The binder covers a mostly helical surface of vacuolar protein sorting-associated protein 35 from flowering plants (Mesangiospermae), where a nonpolar patch lies among charged side chains beside an acidic loop. It is a 63-residue minibinder that lays two helices across this surface. Nothing was tested at the bench: the structures and all effects on binding are a model's predictions.

Target sequence, possibly a single domain: MNVFGVENRDTLTHKATGYSAKLLKKPDQCRAVYACSHLFWVDEQDGTKDGERVLLCLKRALRIANAAQQMANATRGSSGPVILFIEILNKYIYFFEKGNPQITSSVLQGLIELIKTEMQSDSTSDPSADAFLASTLRYIQFQKQKGGVMGEKYEPIKV

Starting binder: MKFSEEEIQRLIRRVARSVFEQIYFVRRFFEDGGDYEESGEIIRRFLSALFYLLIIIIRIFRD

Structure prediction before any mutation:
């Protein structure tokens, strides 16, 4: 069971988001926010699993990552934070495998396409982000090749 | 409202367990197709995220 009942989750979400926003740098805010997703998913039998709040955290992190990208674009010479989007994709994949019904194969496909678009339009190359995305896509392909329950979950995703 | 010490301890243990599950997931991730040399960098990024979460939890329950 989650430590908090349903009525306390709104308060917890507000406080966690508030403290995350006080961090100085956007990448740190983004990371704090997507980590907050772990407050709302209890991977236990009969445990409460709040898939909606998990997705809320991850979507907020995406908005922060986008803001960080815009700030980097305006600051010339700063490396773009496209790596943040890939970090968030890996959180989506983690919860996708855990069975969060709000995170479907269609949702994953959309985020993968967004990341590819962001990397194509970014004039600054980031070898770490390139390698991280490649590793993530290769992982998905391996799950499809292995088959079974997990392979079937990934089958609709084109990488 | 304030939370009991017992509730705070359970939340901390829950978060710690989630971190270890995430680290195990990342290691399997690289064993199953990822570039092994990049596992350390990815693990560090997720550990950094956990650190901020732990600080946030402390602030929520101390404030």

Each step alters the current lead, the best design so far. Substituted residues always belong to the binder, and the partners they touch to the target.

The first step is R45Y/L53F/I56Y, in helix 2. R45 forms a salt bridge with target E87, L53 rests on A35, C36 and L39, and I56 on A16, Y19 and S20. The variant is far inferior to the start by the score. The model cannot place it reliably; three new rings may be too bulky for this face.

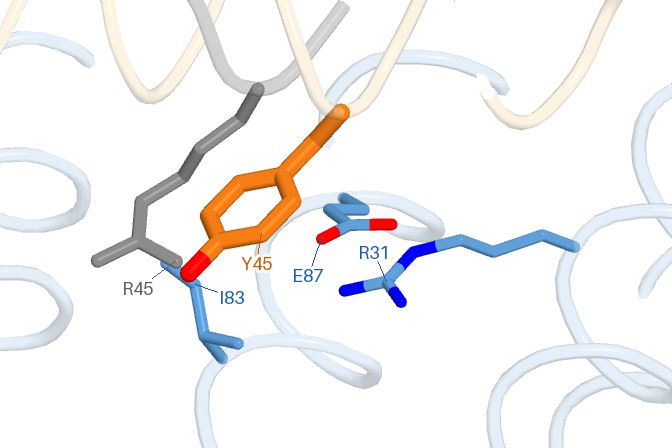
R45Y near target R31, I83 and E87, with the old side chain gray, the new orange and target residues blue. Dashes in these pictures mark polar contacts in a single prediction; the text follows the consensus of the predictions, so the two can differ.

V19F/E41K changes one residue in each helix, neither with a lasting target contact. It outperforms the start in silico and becomes the current lead. F19 lies against target A35, H38 and K91, and K41 hydrogen-bonds to S128. Either added contact could account for the gain.

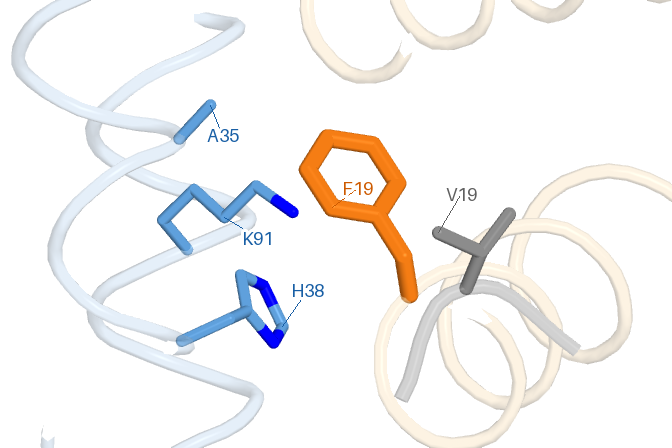
V19F beside target A35, H38 and K91.

E38R/L53Q replaces a glutamate hydrogen-bonded to target S128 and the leucine on A35, C36 and L39. By the model, this design is much less likely to bind. No dependable complex emerges. Burying a polar amide in the nonpolar patch is a plausible cost, though the charge reversal may contribute.

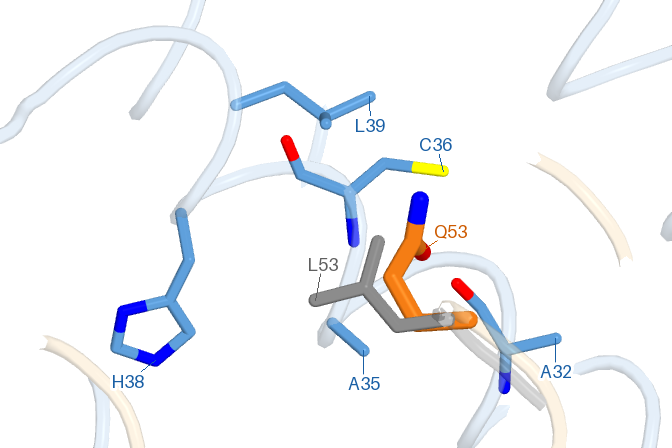
L53Q among target A32, A35, C36, H38 and L39.

In Q22A/E38H/R59F, the outgoing Q22 hydrogen-bonds to target K91 and the N90 backbone, E38 touches S128 and A131, and R59 touches Y19. The score is about level with the current lead's. A22 and H38 lose the hydrogen bonds, but all three positions retain some packing, and new contacts from binder M1 may compensate.

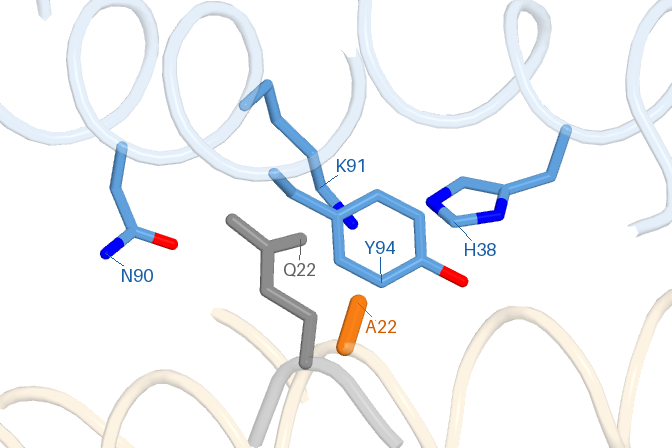
Q22A with target H38, N90, K91 and Y94.

F3Y/Y52D alters a loop phenylalanine touching target V3 and a helix 2 tyrosine lying on L23, D28 and A32. It underperforms in silico. Y3 adds a hydrogen bond to target N8, but D52 keeps only the L23 packing and sets a negative charge near D28, the likelier liability.

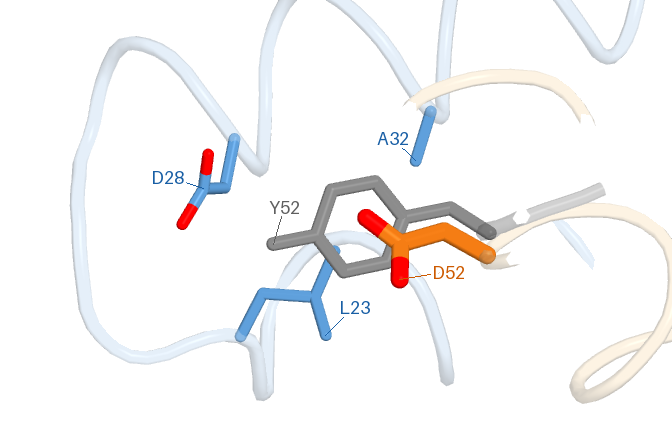
Y52D facing target L23, D28 and A32.

F3W/Y52F/I57L changes the same two residues and I57, which touches target L39. The design scores about the same as the current lead, which is retained. W3 shifts to target N8, L57 stays on L39, and F52 preserves the tyrosine's packing without its hydrogen bond to D28. The ring thus seems to matter more than the hydroxyl.

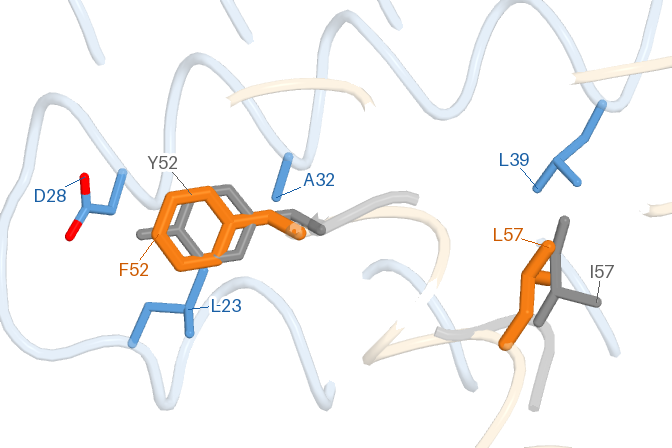
Y52F and I57L with target L23, D28, A32 and L39.

R10S/A49N replaces an arginine with no stable partner and an alanine set against target R31 and Y34. The result is inferior by the score. S10 remains unengaged, while N49 touches R31 and hydrogen-bonds to Y34. Asparagine may crowd a close approach, although its effect is not isolated.

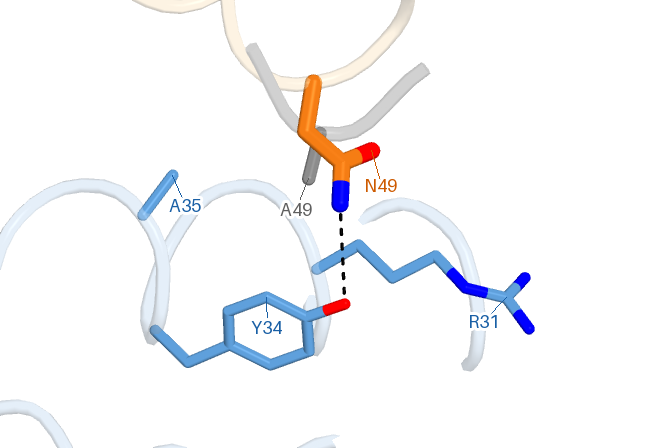
A49N beside target R31, Y34 and A35.

L11Y/E21K/F29I spans helix 1, where L11 touches target F4, E21 pairs with K98 but lies near the acidic D43, and F29 meets R138 and Y139. The model rates the variant more likely to bind, and it becomes the current lead. Y11 reaches target L39 and hydrogen-bonds to its backbone, K21 forms a salt bridge with D43, and I29 sits on S135 and Y139. Wider packing and better charge matching may both help.

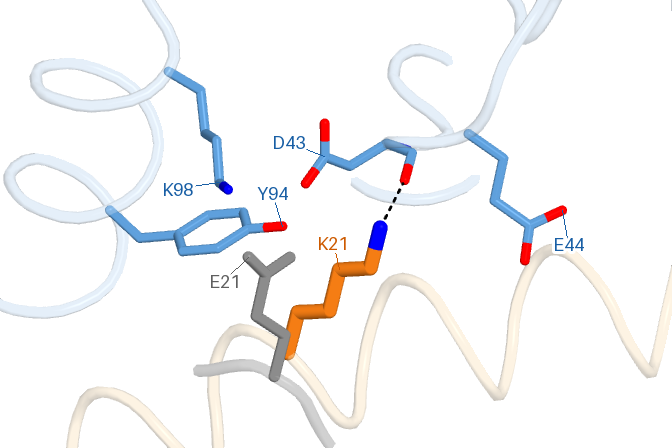
E21K with target D43, E44, Y94 and K98.

S18D replaces a helix 1 serine that contacts target V42, D43 and Y94. This single substitution is superior by the score and is carried forward. D18 keeps a hydrogen bond to the D43 backbone, yet brings two negative charges together, so the contacts do not explain the gain.

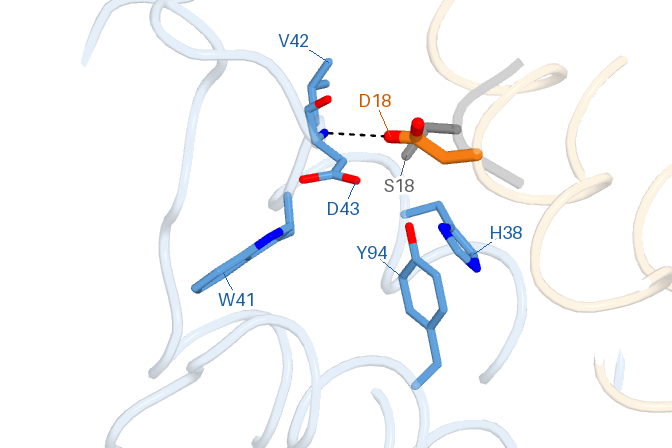
S18D near target H38, W41, V42, D43 and Y94.

I56V trims one carbon from a side chain touching target A16, Y19 and C36. In silico, it underperforms the current lead. V56 no longer reaches Y19, and binder F61 leaves target L12. Valine probably fills this nonpolar space less completely.

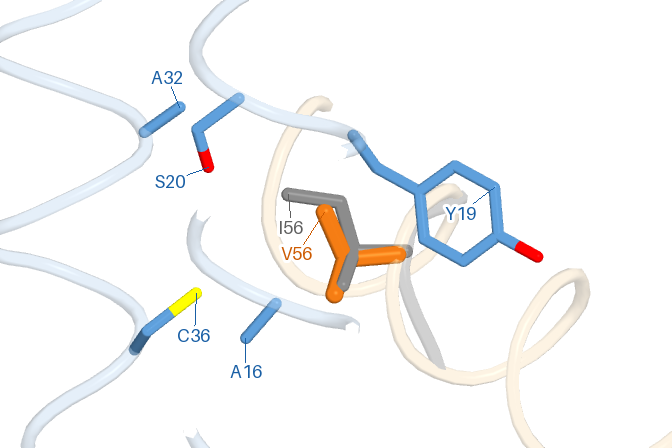
I56V among target A16, Y19, S20, A32 and C36.

S48K changes a helix 2 serine that has no persistent target contact. The predicted likelihood of binding hardly moves, and serine stays. K48 forms a salt bridge with target D28, perhaps too exposed to water to yield a net benefit.

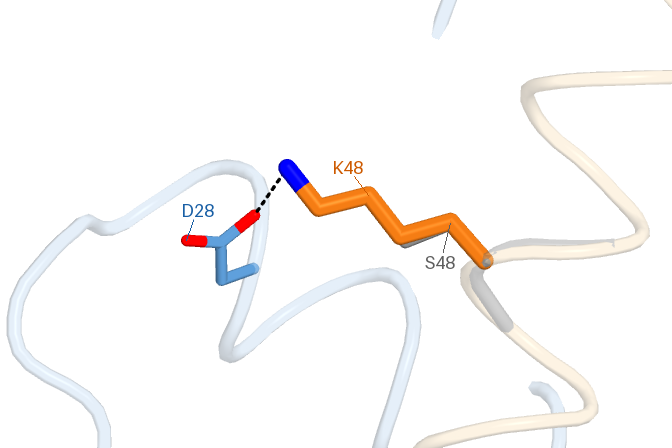
S48K opposite target D28.

V26T/R45N/Y52L removes a valine on target F132, an arginine on R31, I83 and E87, and the tyrosine on L23, D28 and A32. Binding is less likely, by the model. T26 only grazes target N90, N45 hydrogen-bonds to E87, and L52 keeps the tyrosine's neighbours without its hydrogen bond. Reduced packing may outweigh the new polar contacts.

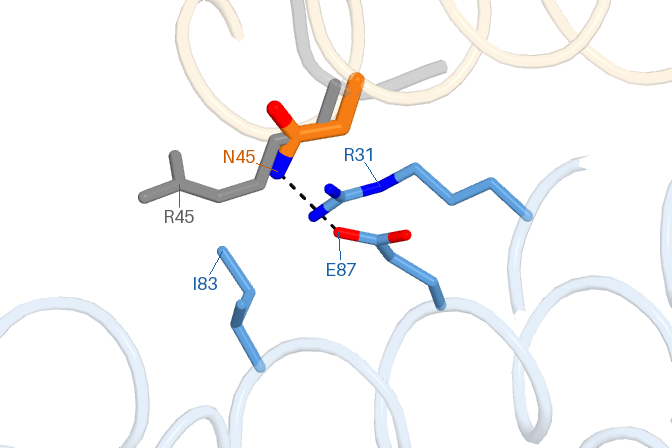
R45N with target R31, I83 and E87.

In R14K/V26L/F30W, all in helix 1, the original R14 pairs with target E44, V26 touches F132, and F30 touches A131 and F132. The variant ranks as inferior by the score. K14 preserves the salt bridge, while L26 adds target N90 and W30 adds S135. These contacts offer no clear cause, though two enlarged neighbours might crowd each other.

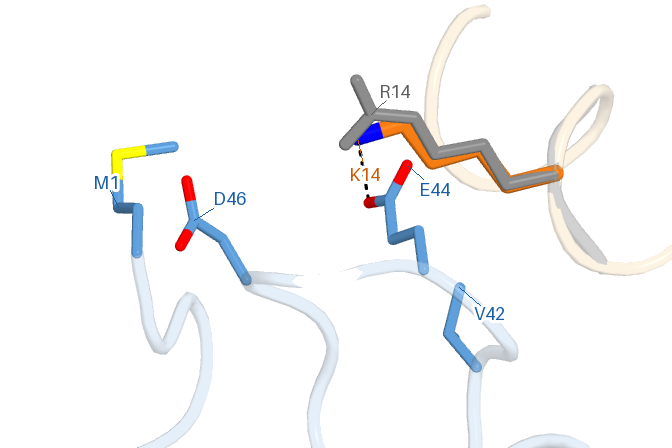
R14K near target M1, V42, E44 and D46.

F25R/S48K replaces a phenylalanine on target I93 and Y139, together with the unengaged serine. The design performs on a par with the current lead in silico and is not adopted. R25 holds on to Y139, and K48 again pairs with D28. Arginine's long side chain may partly stand in for the ring.

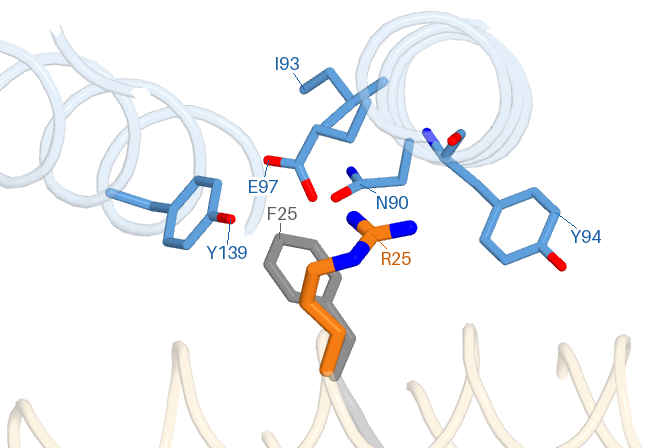
F25R with target N90, I93, Y94, E97 and Y139.

F46I/L53V/I57A shrinks three helix 2 residues: F46 on target Y34, E87 and F132, L53 on A35, C36 and L39, and I57 on L39. It outperforms the current lead in silico and takes its place. I46 retains only E87 and A57 scarcely reaches L39, but V53 adds A32, and binder V15 now meets target H38 and L39. Smaller side chains may together let the helices settle closer.

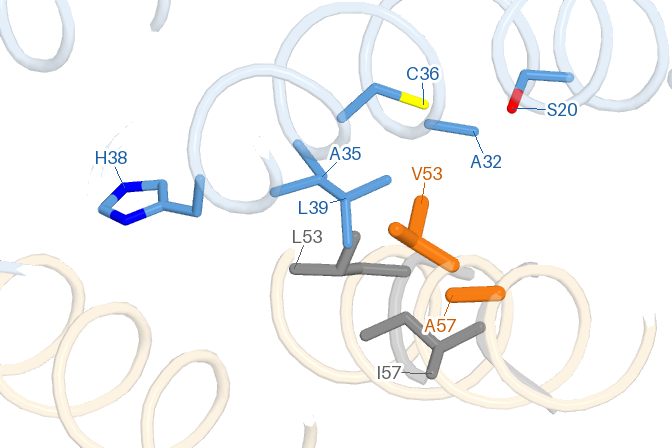
L53V and I57A among target S20, A32, A35, C36, H38 and L39.

Q22S/Y52L changes the glutamine hydrogen-bonded to target N90 and K91 and the tyrosine, which now bonds to the Y19 backbone and lies on S20, L23 and A32. By the score, the variant is inferior by a wide margin. S22 keeps the K91 bond and L52 touches L23, D28 and A32, but both bonds to the target backbone disappear. Since an earlier design tolerated alanine at binder position 22, losing the ring is the stronger suspect.

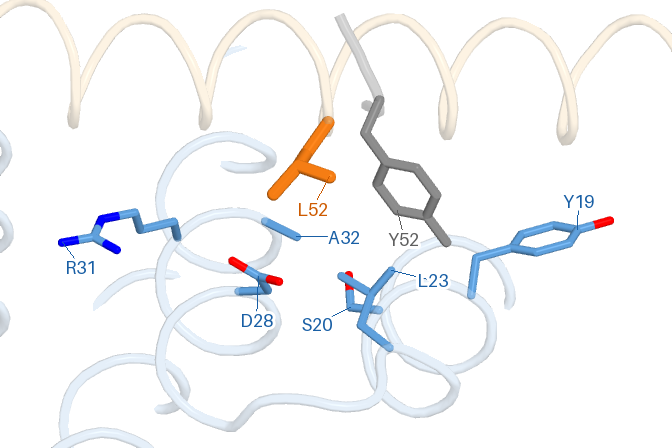
Y52L with target Y19, S20, L23, D28, R31 and A32.

V26T/R45N/I56V alters residues touching target N90, R31 and A16, respectively. The model finds this design less likely to bind. T26 hydrogen-bonds to N90, N45 stays on R31, and V56 touches A16 and Y19. These local contacts do not explain the decline, though I56V was unfavorable alone and binder V15 loses target H38.

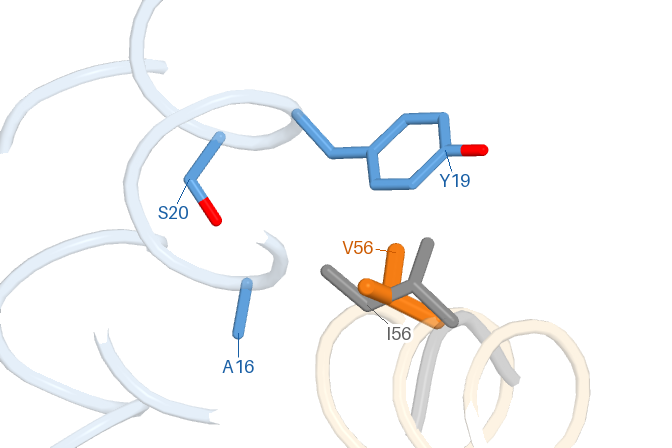
I56V beside target A16, Y19 and S20.

The best design overall is L11Y/S18D/V19F/E21K/F29I/E41K/F46I/L53V/I57A. It far outperforms the start in silico, and its interface is predicted with confidence.

Final binder: MKFSEEEIQRYIRRVARDFFKQIYFVRRIFEDGGDYEESGKIIRRILSALFYVLIIAIRIFRD

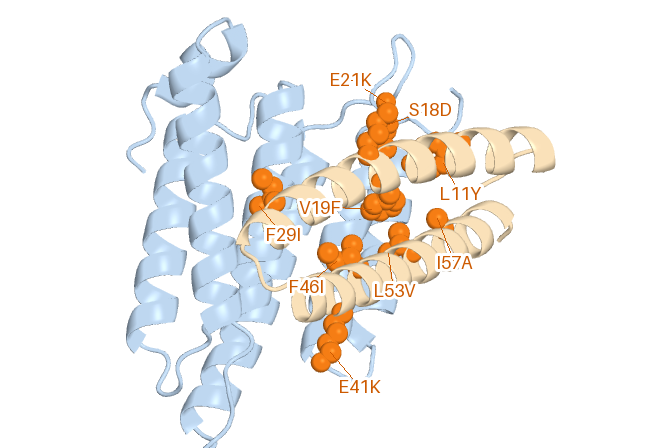
The final complex, with the target pale blue, the binder pale orange and side chains that differ from the start as orange spheres.

On binder helix 2, the predictions favor modest nonpolar side chains against target A16, A32, A35, C36 and L39: isoleucine at 56, and valine at 53 in combination with I46 and A57. They also favor an aromatic ring at 52, against target L23 and A32, and probably a small residue at 49. On helix 1, they favor binder Y11 on target F4 and L39, binder F19 on target A35 and H38, and binder D18 at the target D43 backbone. Binder R14 and R17 supply positive charge to the acidic loop, while F25 and I29 cover target Y139.

The predictions argue against shortening binder I56, removing the ring at 52, placing a polar residue at 53 or 26, and loading helix 2 with extra rings. Apart from the preferences for D18 and I56, these lessons rest on combined substitutions or modelled contacts and remain inferences. An added salt bridge or hydrogen bond does not by itself ensure better predicted binding.